# Mutating a minibinder against Escherichia coli YqiB

The target was the uncharacterized protein YqiB from Escherichia coli O157:H7, or possibly one domain of it: MKRYTPDFPEMMRLCEMNFSQLRRLLPRNDAPGETVSYQVANAQYRLTIVESTRYTTLVTIEQTAPAISYWSLPSMTVRLYHDAMVAEVCSSQQIFRFKARYDYPNKKLHQRDEKHQINQFLADWLRYCLAHGAMAIPVY

The starting design was a minibinder of 69 residues: MELLNEFRIGDYRILVYRDEDDDIVFYLVDRDGSESEEMDEEQVFRVMILIKSRRGRRMTVRELQAAVA

Predicted starting complex, target first:
């Protein structure tokens, strides 16, 4: 059985692609609290700017319809690093629970890196959005 | 301790080891041979992001490690 070692070059490439694609969906106004919503096929999603500096933008992504729990996109918090041109998932419901136990070292994992997996999930969601023609929903 | 892999990012190298408890641990080394203390995977990931930024390209191993501690 081959033991897991991180593929950092591949993980960085993944995060670079996520940055490139996610920035296309962000609100034009990046003030904290700004939102944009999208209809993608039969689902609706909302992106909210939580924090924005010259160097980073923190955004949450959540599914707002349908609210079917076993299919639902978990909420994700993603940080975009403008200088490095990468985006990383900082927390999700799964990652958030893991980070809440932050004093526990990751040294006992014998399988795939959870960090890589959640960033791949974001990449898959972004591809899905682009493939299905994400359409901004008017805000009234 | 067993060296499993090594890769470059900018003027730095990241060393991947398996320790005596079968855990994977990491070290950052600059071109002058200065070496960090042990890092976990999350710290390495954050260091790599920092190195890709304009600020991180000019930081010592010590400064990089402190920034992600």
């Amino acid at each position: 059985m081959k033991r897991y070692t991180p593929d950092f070059p591949e993980m960085m490439r993944l995060c670079e692609m996520n940055f490139s694609q996610l920035r296309r969906l962000l609100p034009r106004n990046d003030a904290p609290g700004e939102t944009v919503s999208y209809q993608v096929a039969n689902a609706q999603y909302r992106l909210t700017i939580v924090e924005s500096t010259r160097y980073t933008t923190l955004v949450t992504i959540e599914q707002t319809a349908p609210a079917i729990s076993y299919w639902s996109l978990p909420s994700m918090t993603v940080r975009l690093y403008h200088d490095a041109m990468v985006a990383e998932v900082c927390s999700s419901q799964q990652i958030f629970r893991f980070k809440a136990r932050y004093d526990y070292p990751n040294k006992k994992l014998h399988q795939r890196d959870e960090k890589h997996q959640i960033n791949q999930f974001l990449a898959d969601w972004l591809r899905y959005c682009l493939a299905h023609g994400a359409m901004a929903i008017p805000v009234y | 301790m067993e060296l499993l892999n090594e890769f470059r990012i900018g003027d730095y190298r990241i060393l991947v080891y398996r320790d005596e408890d079968d855990d994977i641990v990491f070290y950052l080394v600059d071109r002058d041979g200065s070496e960090s203390e042990e890092m976990d995977e999350e710290q390495v990931f954050r260091v790599m992001i920092l190195i890709k930024s304009r600020r991180g390209r000019r930081m010592t191993v010590r400064e990089l490690q402190a920034a992600v501690a």

Every structure and every effect on binding described here came from computation rather than experiment.

The site combined the target's N-terminal loop, the helix following it, and a patch of strand and loop around Val86. Binder Leu4 lay against target Thr5, while binder Phe7, Phe26, Glu41, Val44 and Met48 gathered around target Phe8. On the binder's helix, Phe45 touched target Met11, Met12, Cys15, Glu88 and Lys115, and binder Ile49 rested on target Tyr81 and Val86. Salt bridges joined binder Glu42 to target Lys115 and binder Lys52 to target Glu16.

Each step mutated the best design so far, initially the starting design, and was judged against it. Only the binder was mutated.

1. Mutating isoleucine 24 to glutamine left the predicted stability about the same. The isoleucine had only grazed target Tyr4, whereas glutamine hydrogen-bonded to that residue's backbone and lay against target Thr5, Pro6 and Arg112. An amide must give up bonds to water to make bonds at an interface, which may have cancelled the gain. The mutation was not kept.

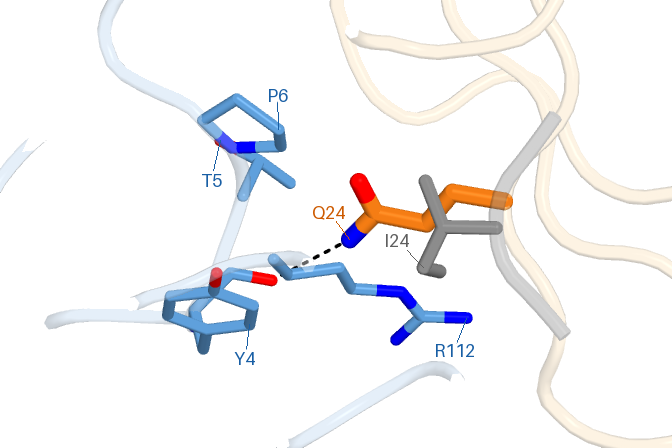
Isoleucine 24 to glutamine, with the old side chain in gray, the new one in orange, and target Tyr4, Thr5, Pro6 and Arg112 in blue. Only one of the repeated predictions is pictured each time, with dashes for its possible hydrogen bonds; the description keeps to bonds found in a majority of the models.

2. Isoleucine 49 to tyrosine was predicted to destabilize the complex and was discarded. Tyrosine retained the contacts with target Tyr81 and Val86, reached target Met12 and hydrogen-bonded to target Glu88. However, binder Phe45, one helical turn away, lost target Met12 and Cys15 while gaining Phe8. The larger side chain may have made its contacts at its neighbor's expense.

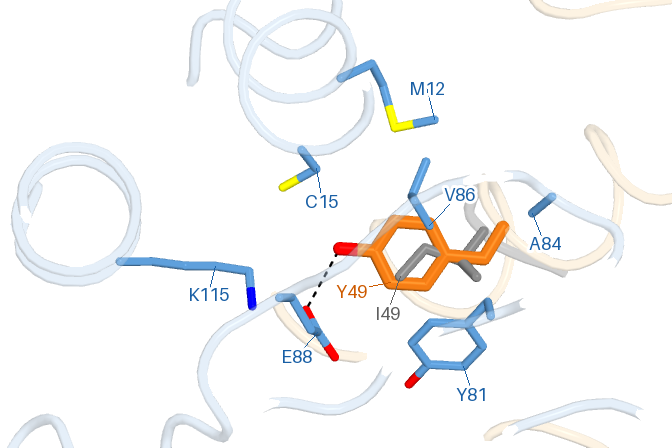
Isoleucine 49 to tyrosine, among target residues including Met12, Tyr81, Val86 and Glu88.

3. Aspartate 23 to asparagine, glutamate 38 to proline and arginine 46 to glutamate were together disfavored by the calculation and dropped. Of the old residues, only Asp23 had even brushed the target, at Lys108, and none of the new ones made a lasting contact. The binder shifted on the target, but the contacts did not reveal which mutation was responsible.

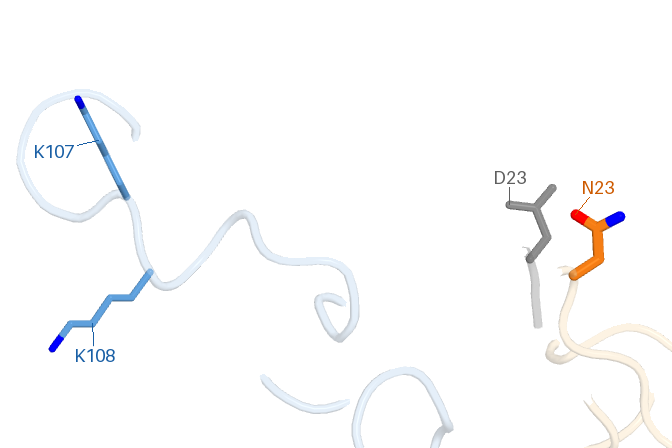
Aspartate 23 to asparagine, with target Lys107 and Lys108.

4. This step combined leucine 4 to asparagine, isoleucine 24 to tryptophan, valine 44 to asparagine and arginine 46 to isoleucine. The calculation strongly disfavored the set, which was discarded. The binder could no longer be placed reliably, so its new contacts were unknown. Binder Leu4 had touched target Thr5, and binder Val44 target Phe8. Making both polar could have been costly, as could the added bulk at position 24.

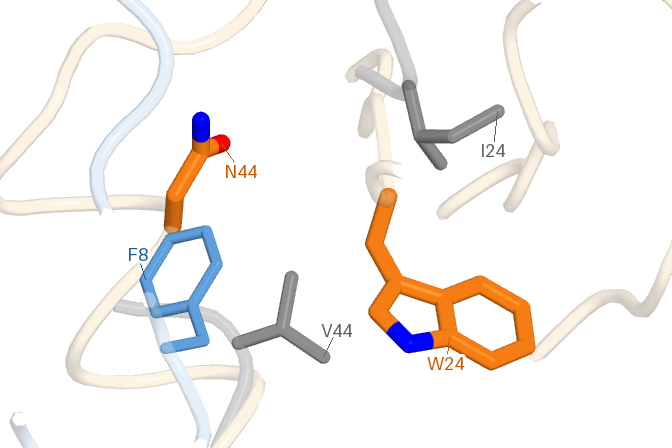
Isoleucine 24 to tryptophan and valine 44 to asparagine, with target Phe8 and the old binder superimposed on the new pose.

5. Arginine 46 to asparagine made no appreciable difference to the calculation and was not retained. Arginine had made no persistent contact, and asparagine only skimmed target Glu88. Although it sat next to binder Phe45, this position seemed to contribute little to the interface.

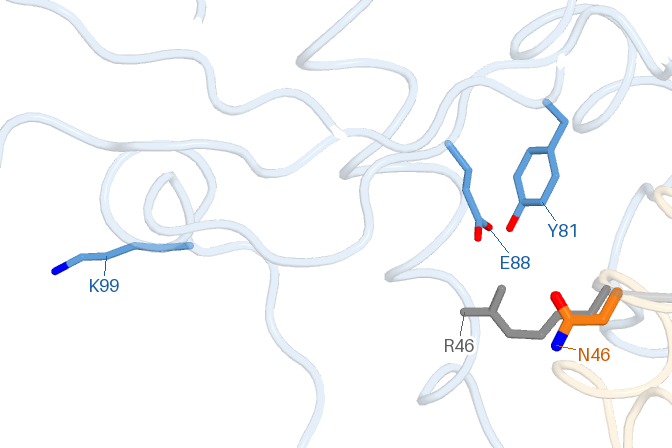
Arginine 46 to asparagine, with target Tyr81, Glu88 and Lys99.

6. Together, arginine 18 to tyrosine, phenylalanine 45 to lysine and isoleucine 49 to methionine were predicted to destabilize the complex severely and were rejected. No dependable arrangement of the two proteins emerged. The ring of binder Phe45 had covered target Met11, Met12 and Cys15, a nonpolar surface ill suited to lysine's charge. That mismatch was a plausible cause, though inseparable from the other two mutations.

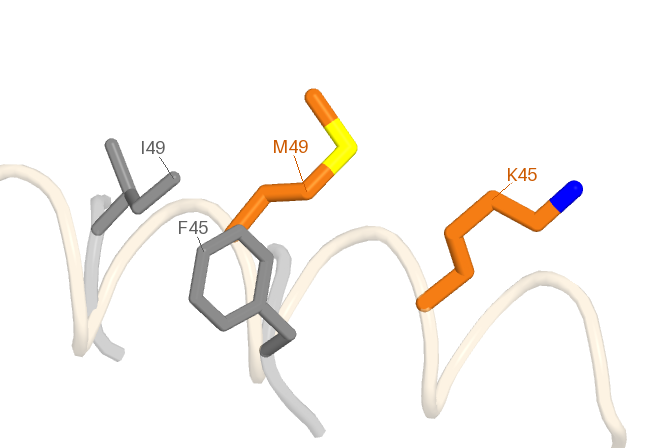
Phenylalanine 45 to lysine and isoleucine 49 to methionine, with the old binder overlaid on the new pose and no target residue near enough to draw.

7. Valine 44 to tryptophan was strongly disfavored by the calculation, so valine stayed. Tryptophan still touched target Phe8 and added target Met11, but binder Glu41 lost target Pro6 and Phe8, and binder Phe45 lost target Met12. Despite some new contacts from the binder's strands, the indole was probably too large to fit without disturbing how the helix sat on the target.

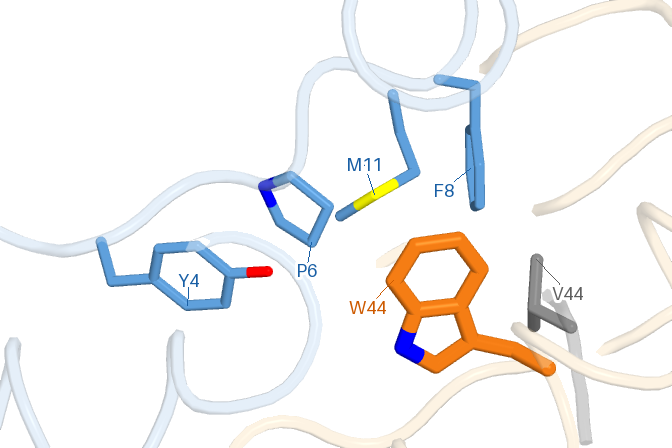
Valine 44 to tryptophan, with target Tyr4, Pro6, Phe8 and Met11.

8. Glutamate 41 to arginine was predicted, with some doubt, to destabilize the complex and was not adopted. Arginine preserved the packing against target Pro6 and Phe8, reached target Met11 and formed a salt bridge with target Asp113. These gains did not explain the result, although confining a long, charged side chain can cost more than a salt bridge repays.

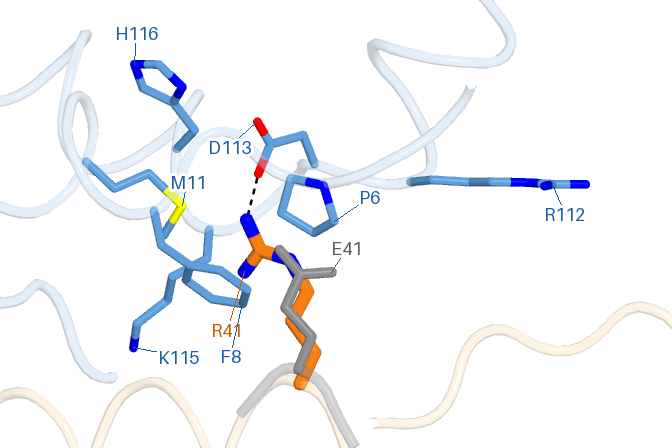
Glutamate 41 to arginine, among target residues including Pro6, Phe8, Met11 and Asp113.

9. Leucine 4 to glutamine, aspartate 22 to glutamate, glutamate 41 to histidine and phenylalanine 45 to valine were jointly disfavored by the calculation and set aside. Binder Glu22 gained a salt bridge with target Arg3 and binder His41 reached target Arg112, while binder Gln4 loosened the contact with target Thr5. Valine at 45 touched only target Phe8 and Met11, giving up Met12, Cys15, Glu88 and Lys115. Losing the ring's broad coverage may have outweighed the peripheral gains.

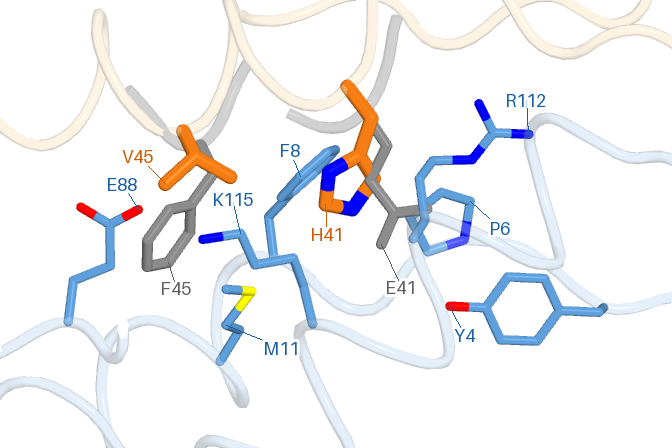
Glutamate 41 to histidine and phenylalanine 45 to valine, among target residues including Pro6, Phe8, Met11 and Arg112.

10. Aspartate 23 to asparagine, now alone, was neither favored nor disfavored by the calculation and was not kept. Both side chains merely brushed target Lys108, and new polar contacts elsewhere brought no net benefit. The loss in step 3 therefore probably involved the other mutations made there.

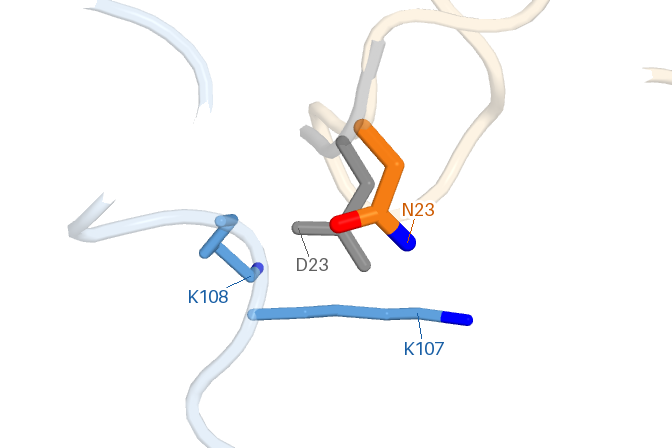
Aspartate 23 to asparagine, shown beside target Lys107 and Lys108.

11. Valine 25 to aspartate, glutamate 41 to histidine, methionine 48 to isoleucine and arginine 54 to asparagine were predicted to destabilize the complex as a group, and none was retained. Binder His41 hydrogen-bonded to target Asp113, binder Ile48 still met target Phe8 and Met12, and the other two made no stable contact. Binder Phe45, however, lost target Lys115, and binder Lys52 no longer packed against target Glu16 and Val86, suggesting a less snugly seated helix.

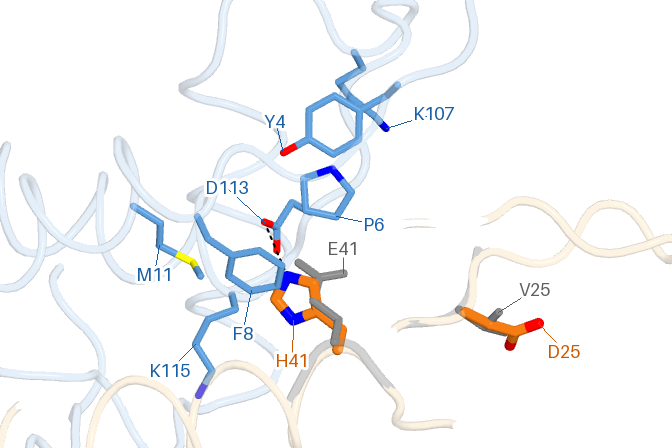
Glutamate 41 to histidine and valine 25 to aspartate, among target residues including Pro6, Phe8, Lys107 and Asp113.

12. Aspartate 22 to isoleucine was combined with aspartate 23 to tryptophan, methionine 48 to valine and arginine 54 to histidine. The calculation heavily disfavored this design, and it was dropped. Binder Met48 had spanned target Phe8 and Met12, which the shorter valine might fail to do. Without a trustworthy model of the new complex, the cause remained open.

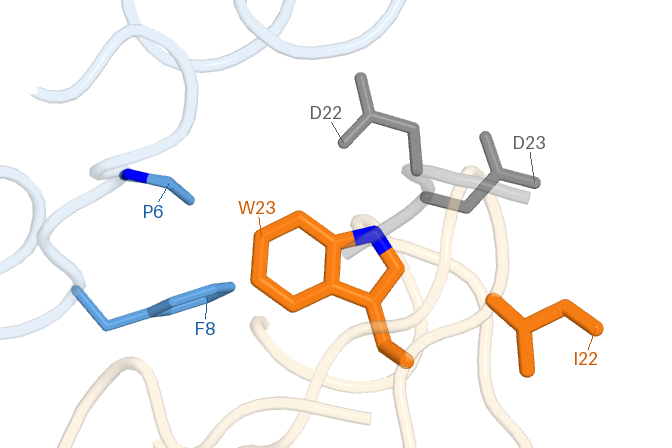
Aspartate 23 to tryptophan and aspartate 22 to isoleucine, with target Pro6 and Phe8 and the old binder superimposed on the new pose.

13. Asparagine 5 to arginine, phenylalanine 45 to tryptophan and serine 53 to glycine were together predicted to stabilize the complex, and all three entered the best design so far. Tryptophan covered target Met11, Met12, Cys15 and Lys115 as phenylalanine had, added target Phe8 and hydrogen-bonded to target Glu88. An indole offers a broad nonpolar face and an NH donor, a good match for a hydrophobic patch bordered by a carboxylate. Binder Arg5 and Gly53 only grazed the target, so tryptophan was the likeliest contributor, though it was not tested alone.

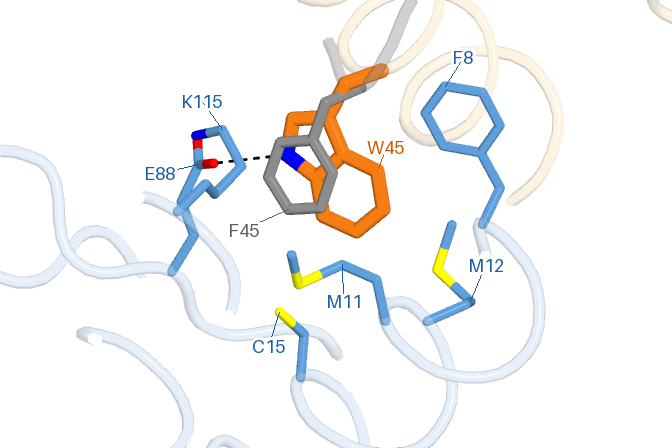
Phenylalanine 45 to tryptophan, with target Phe8, Met11, Met12, Cys15, Glu88 and Lys115.

14. The combination of glutamate 41 to arginine, tryptophan 45 to phenylalanine and lysine 52 to arginine was predicted to destabilize the complex greatly and was rejected. Binder Arg41 again paired with target Asp113. Binder Phe45 lacked the indole's contact with target Phe8 and its hydrogen bond to target Glu88. Binder Arg52 kept the salt bridge to target Glu16 but lost target Val86 and a hydrogen bond to the backbone of target Ala84. The salt bridge from binder Glu42 to target Lys115 also disappeared, so several losses may have added up.

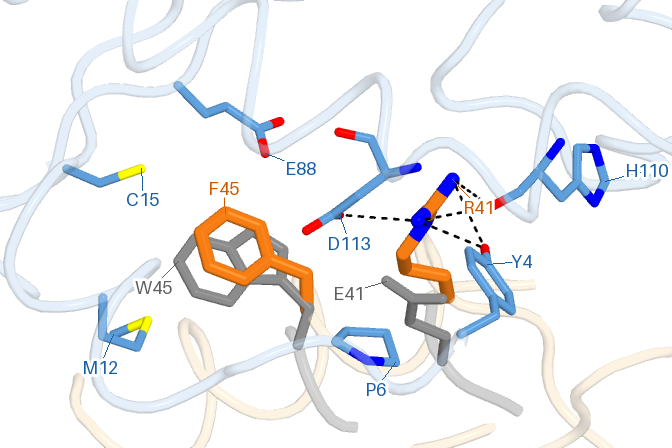
Tryptophan 45 to phenylalanine and glutamate 41 to arginine, among target residues including Tyr4, Met12, Glu88 and Asp113.

15. Isoleucine 24 to leucine was slightly favored by the calculation and was carried forward. Where isoleucine had scarcely reached target Tyr4, leucine lay against both Tyr4 and Thr5. Binder Arg18 and Glu41 also gained contacts with target Tyr4, although binder Leu4 lost target Thr5. Moving the side chain's branch one carbon outward may have improved the fit to this loop without the desolvation cost of glutamine.

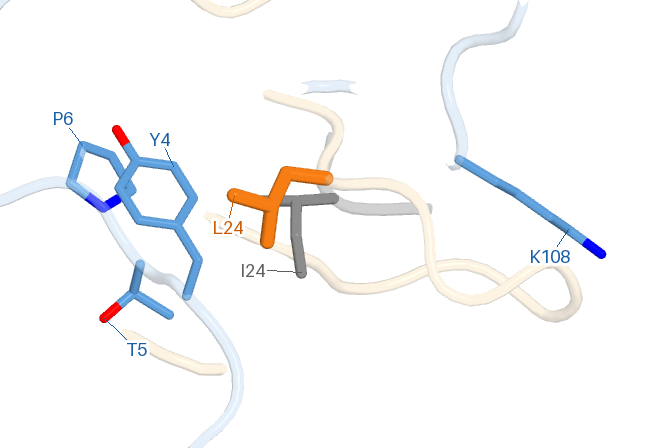
Isoleucine 24 to leucine, with target Tyr4, Thr5, Pro6 and Lys108.

16. Valine 16 to isoleucine, aspartate 23 to asparagine, valine 25 to serine and arginine 31 to glutamate came together. They were predicted to stabilize the complex and all joined the best design so far. None of the old residues had made a steady contact, and of the new ones only Ile16 did, reaching target Phe8. Binder Leu24 meanwhile exchanged target Thr5 for Pro6. Isoleucine's extra carbon may have filled a gap beside the target's ring, but indirect effects of the other mutations could not be excluded.

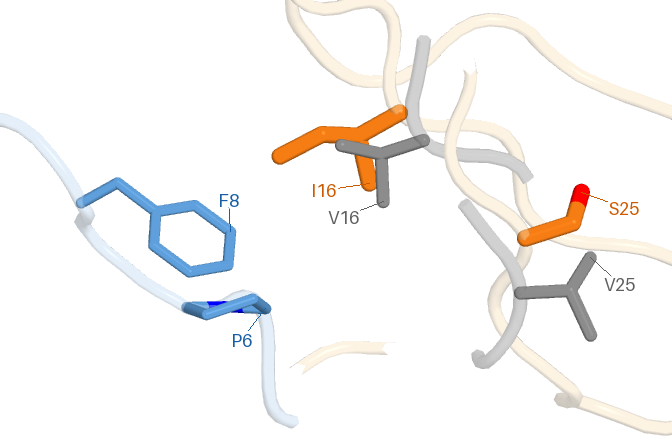
Valine 16 to isoleucine and valine 25 to serine, with target Pro6 and Phe8.

17. Serine 25 to alanine, tyrosine 27 to phenylalanine, isoleucine 49 to valine and arginine 54 to glycine were mildly disfavored by the calculation and left out. Of these positions, only 49 touched the target consistently, and valine still met target Tyr81 and Val86. Elsewhere, binder Phe7 lost its packing against target Pro9, as did binder Glu41 against target Tyr4. Slightly looser packing could account for the small loss.

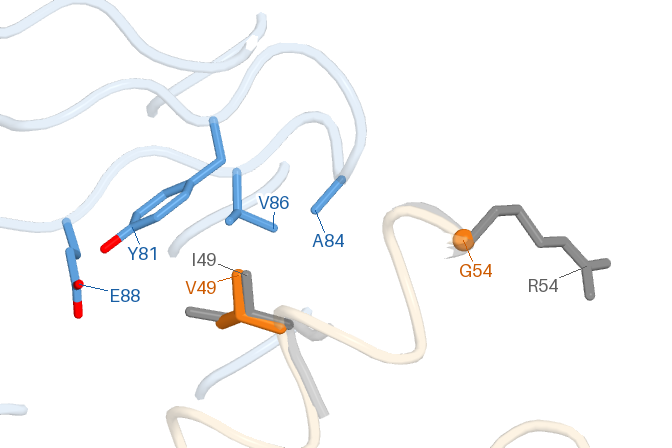
Isoleucine 49 to valine and arginine 54 to glycine, with target Tyr81, Ala84, Val86 and Glu88.

18. With aspartate 30 to serine, serine 34 to isoleucine and methionine 39 to leucine, the predicted stability was essentially unchanged, and the best design so far stood. All three lay in binder loops and made no lasting contact with the target before or after, which probably explained the indifference.

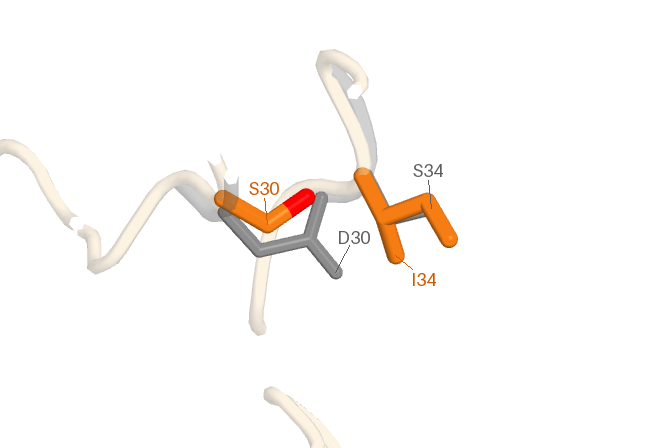
Aspartate 30 to serine and serine 34 to isoleucine, with no target residue near enough to draw.

19. Phenylalanine 7 to tyrosine, phenylalanine 26 to tyrosine and lysine 52 to arginine were jointly predicted to destabilize the complex and were discarded. Both rings stayed against target Phe8, and binder Tyr7 added a hydrogen bond to the backbone of target Pro6. Binder Arg52 again lost target Val86, and binder Leu24 lost target Tyr4 and Pro6. The hydroxyls may have disturbed a nonpolar cluster, or arginine may have fitted less well than lysine.

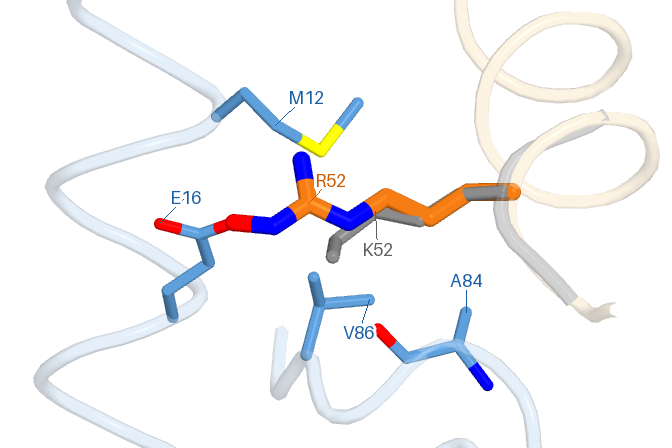
Lysine 52 to arginine, with target Met12, Glu16, Ala84 and Val86.

The best design overall came from step 16, and the calculation strongly favored it over the start. It carried the new residues Arg5, Ile16, Asn23, Leu24, Ser25, Glu31, Trp45 and Gly53, and its interface was predicted with confidence.

Its sequence was: MELLREFRIGDYRILIYRDEDDNLSFYLVDEDGSESEEMDEEQVWRVMILIKGRRGRRMTVRELQAAVA

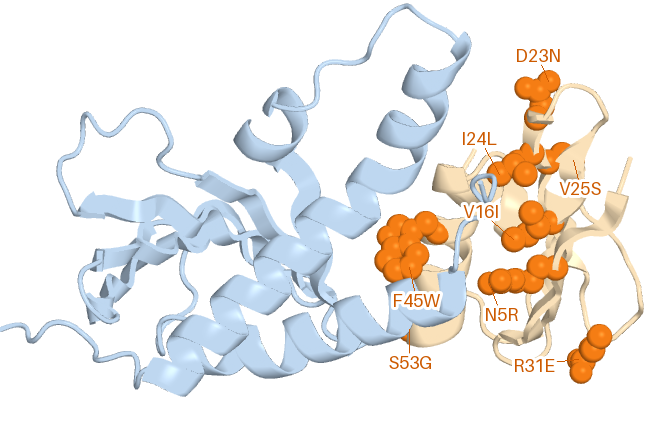
The whole final complex, with the target in pale blue, the binder in pale orange and the side chains that differ from the start as orange spheres.

Against this target, the predictions favored a close, largely nonpolar enclosure for target Phe8, built from binder Phe7, Ile16, Phe26, Val44 and Met48. Beside it, the best designs had tryptophan at binder position 45, covering target Met11, Met12 and Cys15 while donating a hydrogen bond to target Glu88. Farther along the helix, the preferred designs kept a medium-sized aliphatic residue, Ile49, against target Tyr81 and Val86. They also kept binder Lys52, which combined packing against target Val86 with bonds to target Glu16 and the Ala84 backbone.

At the target's N-terminal loop, the predictions slightly favored leucine at binder position 24 and leaned toward keeping glutamate at 41, both against target Tyr4 and Pro6. Polar contacts lined the rim of the final model, with binder Arg18 hydrogen-bonded to that loop and binder Arg5, Asp22 and Arg55 paired with target Asp7, Arg3 and Asp83, respectively, though their separate contributions were untested.

The clearest things to avoid were large aromatic side chains at binder positions 44 and 49. On the weaker evidence of combined mutations, the predictions also disfavored a small or charged residue at 45, a polar one at 44, beta-branched residues at 48, arginine at 52 and tyrosines at 7 and 26. An added hydrogen bond or salt bridge was often not enough, and the favored designs were those that preserved or extended the packing around target Phe8 and Met12.